# Side-chain replacements in a nanobody against a Clp ATPase C-terminal domain

Target, a bacterial Clp ATPase C-terminal domain-containing protein: MLKEQLREIGKIQVSMLAKRLEDKNMDLALSDAALDFLAEVGYDPVYGARPLKRAIQKELETKIAKAILRGEFHNGDTIFVDVELERLSFKKAG

Starting nanobody: QVQLVESGGGLVQPGGSLRLSCVDSRSLFIFAPRNWYRQAPGKERELVAALGSGGRTRYADSVKGRFTISRDNAKNTVYLQMRDLKPEDTAVYYCNLVAPSEDEPNPWGQGTQVTVSS

Backbone model:
């Protein structure tokens, strides 16, 4: 129950990121494992799901922005986000 | 490998409507862009409608105003609502999404046949 609620809240937050990426002519794909990772990192027993927005900013938005600046992603790309070696991975779609 | 299943095709009269469905039965990725393509006999496969991860839509000029692409995230399903169908819309319709890695592109499915004739 709580895990499903966190996942739904996370989907809403990630959809906002997905819309901003579309303004840059990029798309986002998020695996189930990546959503679970974000929900786990963004959950606090005292504050519940409140830190989830900050976790998504830190774990997704900022890391994607840095990768774009490094030239790893360009206009027209889809950014695939999954979990590898207990951290988020970011790959360009073919 | 992502497995997409197209359905909802059929035989309709000109001016009729159909709604195609594209189901990701394995539910491996959320928000992934999904596109509808079609291929008529003797022609190359062409993009019909595109749905981006943030909900942006694009349409081929030949279907703009008549076709609507949409997504139901709860069902992992993308729809193509086709209205005011014309004989020129007769084709096999395919759904596809960008592969999760550059090394393993998604193969095309069997598609769903749409036939518009009087």
């Amino acid at each position: 129950m709580l895990k499903e609620q966190l996942r739904e809240i996370g989907k809403i937050q990630v959809s906002m990121l997905a819309k901003r990426l579309e303004d840059k002519n990029m798309d986002l794909a998020l695996s189930d494992a990546a959503l679970d990772f974000l929900a786990e990192v963004g959950y606090d027993p005292v504050y519940g799901a409140r830190p989830l927005k900050r976790a998504i900013q830190k774990e997704l938005e900022t890391k994607i922005a840095k990768a774009i600046l490094r030239g790893e992603f360009h206009n027209g790309d889809t950014i695939f986000v999954d979990v590898e070696l207990e951290r988020l991975s970011f790959k360009k779609a073919g | 490998q992502v497995q997409l299943v197209e359905s909802g095709g059929g035989l309709v009269q000109p001016g009729g409507s159909l709604r195609l469905s594209c189901v990701d039965s394995r539910s491996l990725f959320i928000f992934a862009p999904r596109n509808w393509y079609r291929q008529a006999p003797g022609k190359e496969r062409e993009l019909v409608a595109a749905l981006g991860s943030g909900g942006r839509t694009r349409y081929a000029d030949s279907v703009k105003g008549r076709f609507t692409i949409s997504r139901d995230n709860a069902k992992n399903t993308v729809y193509l609502q086709m209205r005011d169908l014309k004989p020129e819309d007769t084709a096999v319709y395919y759904c596809n999404l960008v592969a999760p890695s550059e090394d393993e592109p998604n193969p095309w499915g069997q598609g769903t046949q749409v036939t518009v004739s009087s």

The site spanned a target helix carrying Lys11 to Glu22 and an adjacent strand, Asp27 to Ser31, flanked by Thr78 and Phe80. The nanobody's first binding loop, CDR1, lay across helix and strand, while CDR2 hydrogen-bonded to target Glu22, Asp27 and Leu28.

All structures and binding effects reported here came from computational prediction, not laboratory measurement. Each variant was compared with the template, the best design up to that point. Residues belong to the nanobody unless assigned to the target, and numbering is sequential rather than by an antibody scheme.

## CDR1 and CDR2 along the target strand

When the binder carried Ala32Asp/Gly55Ala, its predicted affinity held about steady, and the template was kept. Asp32 packed against target Ala29, which alanine had only grazed. Ala55 preserved the hydrogen bond to target Glu22, a backbone interaction that does not require a particular side chain.

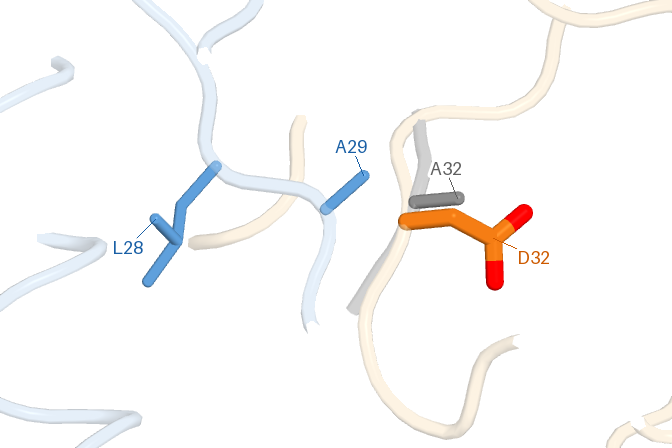
Ala32Asp beside target Leu28 and Ala29, with the old side chain gray, the new one orange and target residues blue. Each close-up shows one of several predicted models, with close polar atoms joined by dashes; the text follows the consensus of the predictions, so the two can differ.

Given Phe29Asn/Gly54Asp/Gly55Ala, the variant was expected to fall far short of the template. No reliable pose emerged. Phe29 had rested on target Ala29, Leu30, Ser31 and Phe80, a largely nonpolar patch ill suited to asparagine, and Asp54 may have been repelled by target Glu22.

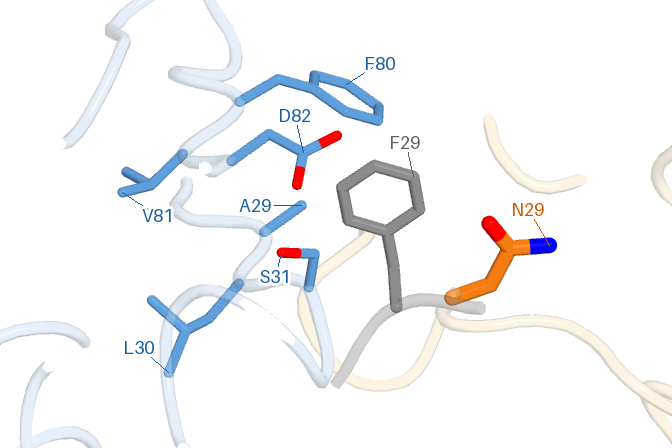
Phe29Asn, overlaid on the template pose, near target Ala29, Ser31 and Phe80.

Carrying Ser53Arg/Val98Thr, the binder formed a much weaker predicted interaction and could not be placed with confidence. Ser53 had fitted closely against target Asp27 and Leu28, hydrogen-bonding to both, so arginine was probably too large. Val98 had only brushed target Thr78.

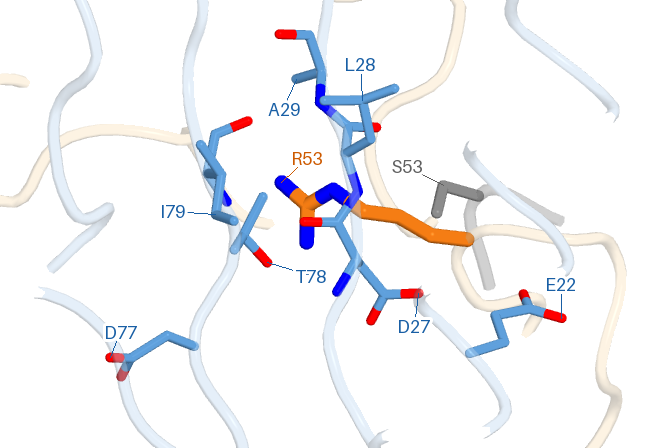
Ser53Arg, overlaid on the template pose, near target Glu22, Asp27 and Leu28.

Phe29Tyr/Ile30Asn/Pro33Phe/Val98Leu seemed to diminish predicted affinity sharply, leaving the pose uncertain. Asn30 removed the hydrophobic side chain that had met target Leu35, and Phe33 put a bulky ring where proline had packed on target Asp27 and Thr78. Either could have contributed.

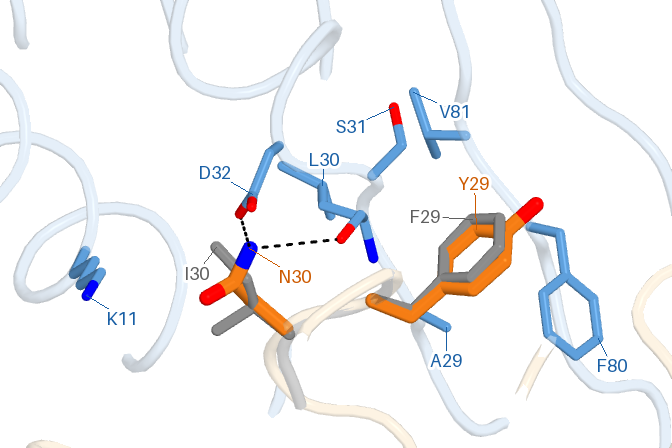
Phe29Tyr/Ile30Asn near target Lys11, Leu30 and Phe80.

When the binder carried Ile30Trp/Glu102Lys, its predicted affinity rose, and the variant became the template. Trp30 retained isoleucine's packing on target Leu35 and backbone bond to target Leu30, while adding packing on target Lys11 and a hydrogen bond to target Asp32. An indole suits such surroundings, offering both a broad face and a hydrogen-bond donor. Position 102 stayed peripheral, although its charge reversal could also have mattered.

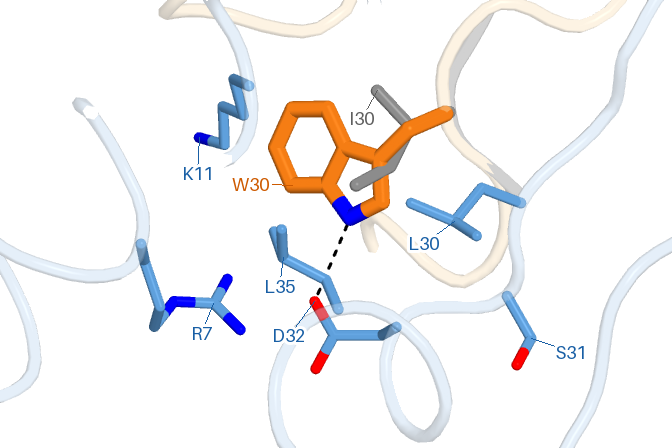
Ile30Trp among target Lys11, Leu30, Asp32 and Leu35.

Given Trp30Ile/Arg34Met/Lys102Glu/Asn106Asp, the variant was expected to bind less well than the template. Isoleucine still packed on target Lys11, Leu30 and Leu35 but lacked the hydrogen bond to target Asp32. The other three residues made no persistent contact, which pointed to the loss of tryptophan without isolating it.

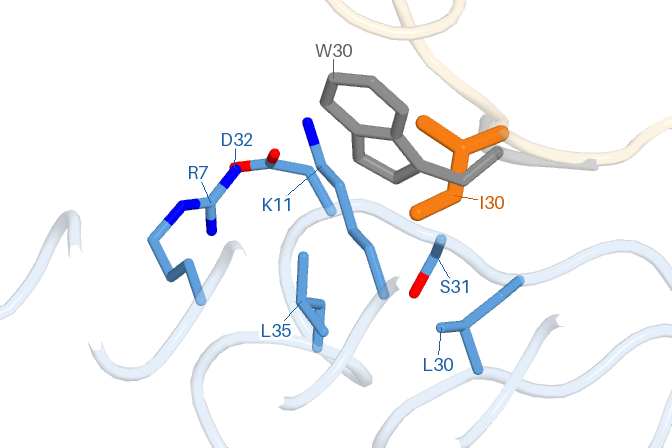
Trp30Ile among target Lys11, Leu30, Asp32 and Leu35.

Carrying Ser27Asn/Phe29Tyr/Ala32Met/Asn106Asp, the binder formed a stronger modelled interaction, and all four replacements were carried forward. Met32 reached target Ala29 and Phe80, plausibly covering nonpolar surface that alanine had left open. Tyr29 stayed on target Phe80 but lost contact with target Ser31. Asn27 remained marginal, and Asp106 had no steady contact.

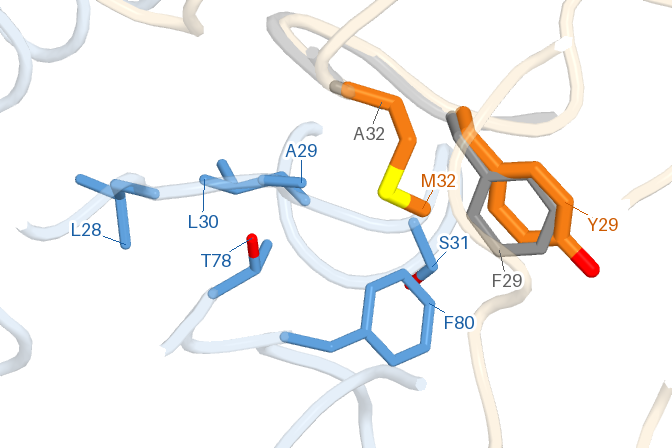
Phe29Tyr/Ala32Met near target Ala29, Ser31 and Phe80.

Pro33Gly/Ser53Tyr seemed to reduce predicted affinity greatly, and no dependable pose was found. Tyrosine, like arginine, probably crowded the space beside target Asp27 and Leu28. Glycine gave up proline's packing on target Asp27 and Thr78 and may have loosened CDR1.

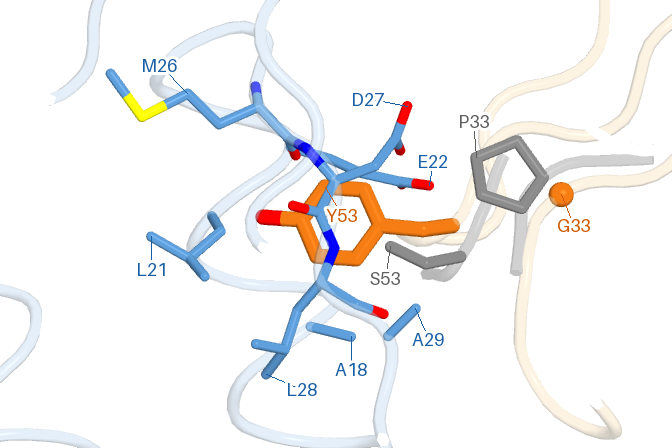
Pro33Gly/Ser53Tyr, overlaid on the template pose, near target Glu22, Asp27 and Leu28.

When the binder carried Met32Phe/Ser101Asn, its predicted affinity fell. Phe32 kept methionine's partners and added target Thr78 and Ala93, while position 101 lost a glancing contact with target Gly94. The contacts did not readily explain the decline, and broader packing was no guarantee of improvement.

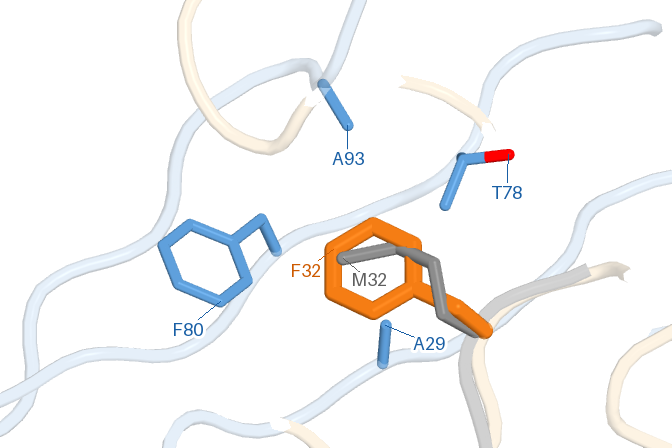
Met32Phe against target Ala29, Thr78, Phe80 and Ala93.

## The helix face and the edges of the site

Given Phe31Tyr/Gly54Glu, the variant was expected to bind far more weakly than the template. Its placement was unreliable. Phe31 had packed against target Lys11, Val14 and Ser15, where an added hydroxyl may not have fitted, and Glu54 introduced negative charge at a position that had bonded to target Glu22.

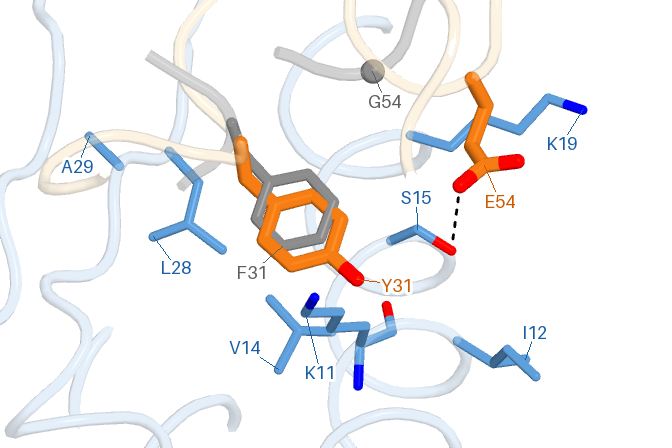
Phe31Tyr/Gly54Glu near target Lys11, Val14, Ser15 and Lys19.

Carrying Trp30Phe/Gly54Ala, the binder formed a far weaker predicted interaction. Phe30 preserved the packing but could not donate a side-chain hydrogen bond to target Asp32. Ala54 pressed on target Ala18, Lys19 and Glu22, and both it and Gly55 lost their backbone bonds to that glutamate. Even a methyl group may therefore have displaced CDR2.

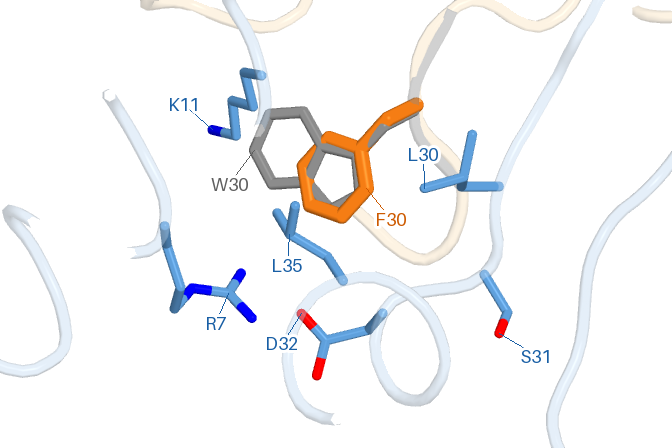
Trp30Phe among target Lys11, Ser31, Asp32 and Leu35.

Asn27Asp/Pro100Val seemed to diminish predicted affinity. Asp27 lost asparagine's slight contact with target Asp32, perhaps through repulsion. Val100 scarcely reached target Phe80, on which proline had packed, and the backbone bond from Ala99 to target Gly94 disappeared, suggesting that proline had helped shape CDR3.

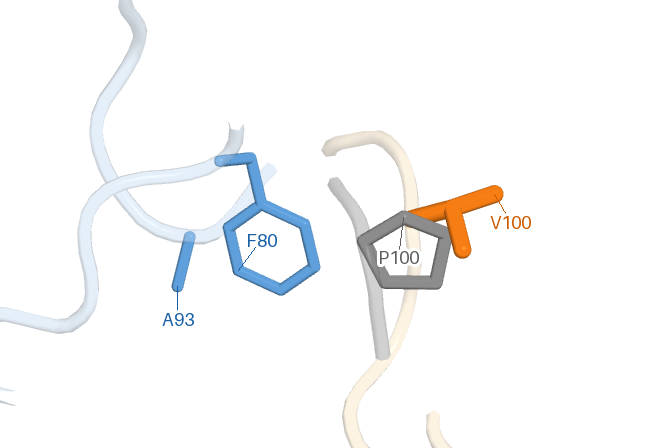
Pro100Val near target Phe80 and Ala93.

When the binder carried Trp30Ala/Phe31Ser/Gly52Ala, its predicted affinity dropped steeply and no convincing pose remained. Removing both rings probably stripped away much of the packing on target Lys11, Val14 and Leu35. Gly52 had made little contact.

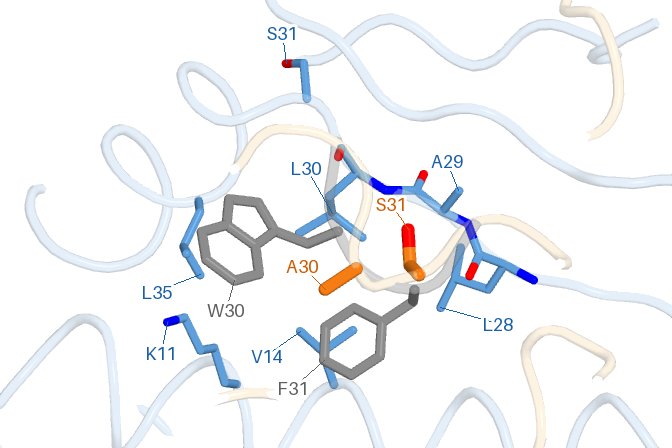
Trp30Ala/Phe31Ser, overlaid on the template pose, near target Lys11, Val14 and Leu35.

Given Leu28Ser/Trp30Lys/Phe31Ile, the variant was expected to fall well below the template. Lys30 formed a salt bridge with target Asp32, but Ile31 took over the contacts with target Leu30 and Leu35, suggesting that the loop had slipped. Ser28 lost its backbone bond to target Asp32, Tyr29 left target Phe80, and Ser53 no longer bonded to target Asp27.

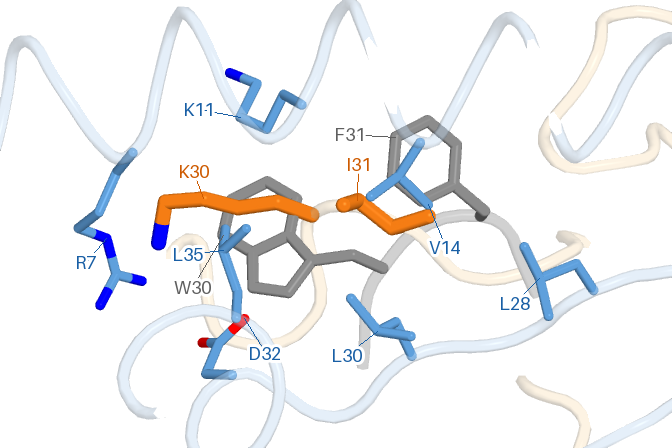
Trp30Lys/Phe31Ile among target Lys11, Val14, Asp32 and Leu35.

Carrying Asn27Lys/Trp30Tyr/Gly52Thr/Ser53Asp, the binder showed a much weaker modelled interaction, with no trustworthy pose. Asp53 replaced a hydrogen-bond partner of target Asp27 with a like charge, and Tyr30 may not have reproduced the indole's fit. The four effects could not be separated.

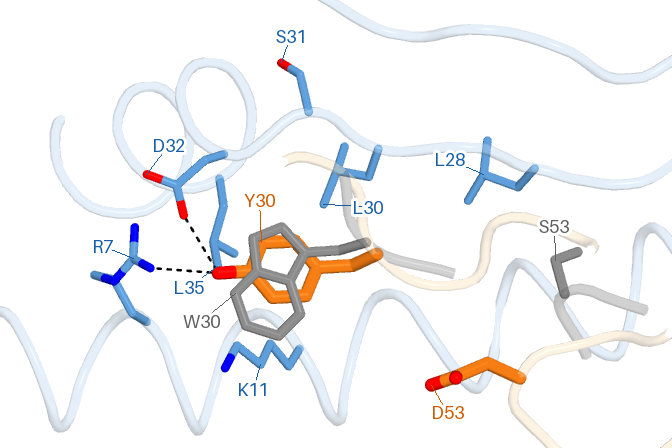
Trp30Tyr/Ser53Asp near target Lys11, Leu28 and Asp32.

Trp30Ile/Gly52Ser/Pro100Gly seemed to lower predicted affinity markedly. Ile30 lost tryptophan's contacts with target Asp32 and Leu35, Gly100 and Met32 both left target Phe80, and Ala99 no longer bonded to target Gly94. A new hydrogen bond from Ser52 to target Glu22 apparently did not compensate.

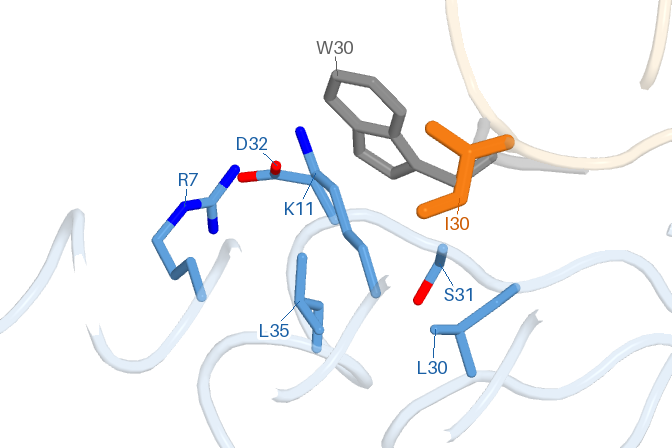
Trp30Ile near target Lys11, Leu30, Asp32 and Leu35.

When the binder carried Arg34Met/Gly55His/Val98Gly, its predicted affinity rose, making this variant the template. His55 kept the backbone bond to target Glu22 and added packing on target Lys19, whose long aliphatic stem can support a ring. Gly98 gave up contact with target Ala93, CDR3 shifted its contacts, and Tyr29 gained packing on target Ala29, Leu30 and Ser31. Met34 made no steady contact, and no single replacement could be credited.

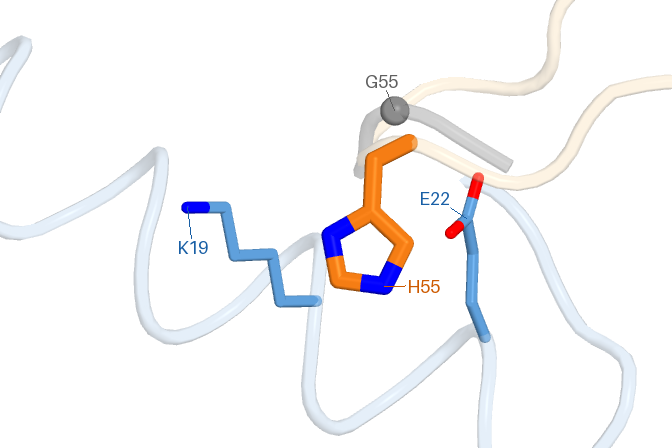
Gly55His beside target Lys19 and Glu22.

Given Leu28Glu/Phe31Ser/Arg56Ser, the variant was expected to bind much less tightly than the template. Glu28 kept the backbone bond to target Asp32. Ser31 exchanged phenylalanine's packing on the helix for bonds to the backbone of target Leu28 and Leu30, probably a poor trade. Ser56 still bonded to target Glu22 but lost target Asn25, while Met32 left target Ala29 and Phe80.

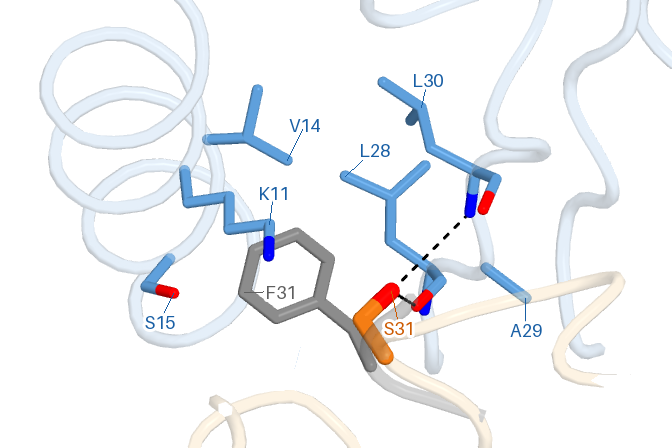
Phe31Ser near target Lys11, Val14, Leu28 and Leu30.

Carrying Tyr29Arg/Ser101Lys, the binder formed a far weaker predicted interaction and lacked a well-defined pose. Tyr29 had covered target Ala29, Leu30, Ser31, Phe80 and Gly94, a surface likely to prefer a ring to a flexible, charged chain. Ser101 had been peripheral.

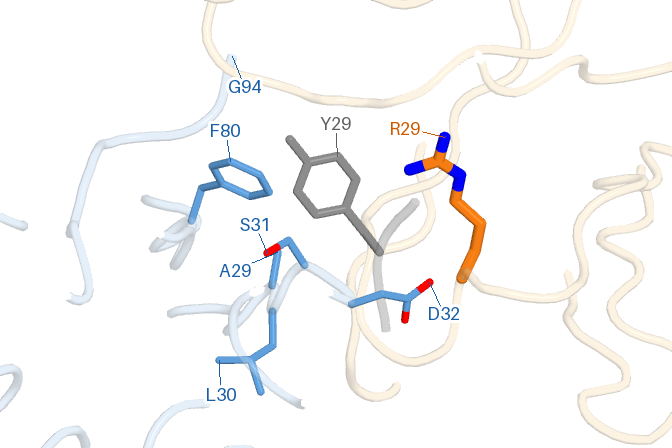
Tyr29Arg near target Ala29, Ser31, Phe80 and Gly94.

## The assembled interface

The best design was the Arg34Met/Gly55His/Val98Gly variant, which also retained Ile30Trp/Glu102Lys and Ser27Asn/Phe29Tyr/Ala32Met/Asn106Asp. It was predicted to bind far better than the starting nanobody, in a confidently modelled pose.

Final nanobody: QVQLVESGGGLVQPGGSLRLSCVDSRNLYWFMPMNWYRQAPGKERELVAALGSGHRTRYADSVKGRFTISRDNAKNTVYLQMRDLKPEDTAVYYCNLGAPSKDEPDPWGQGTQVTVSS

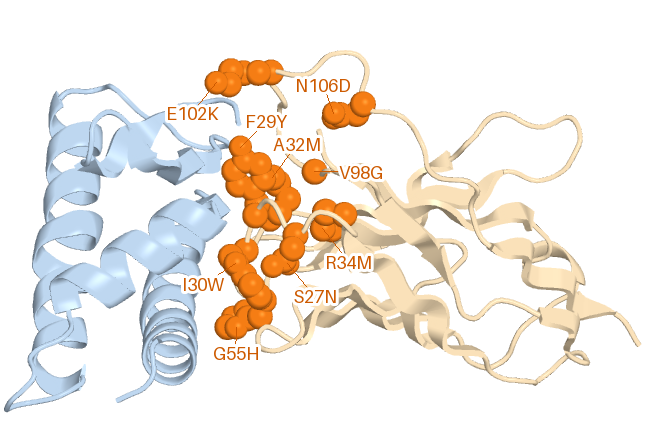
The final complex, with the target pale blue, the binder pale orange and side chains that differ from the start shown as orange spheres.

Because replacements always came in groups, the preferences at individual positions remained inferences. In CDR1, the predictions favored an aromatic ring at 29 over target Phe80, tryptophan at 30 to reach target Lys11, Asp32 and Leu35, and phenylalanine at 31 against the helix. Methionine suited position 32, with proline retained at 33.

In CDR2, they favored a small serine at 53 bonding to target Asp27 and Leu28, and glycine at 54 beside target Glu22. Position 55 had room for histidine against target Lys19, and Arg56 bonded to target Glu22 and Asn25. In CDR3, Pro100 appeared worth keeping for the contact with the target's C-terminal end.

The predictions disfavored small polar or charged substitutes for the CDR1 rings, bulky or acidic residues at 53, and every side chain tried at 54. Added salt bridges or hydrogen bonds did not rescue predicted binding when the existing packing and backbone pairing were disturbed.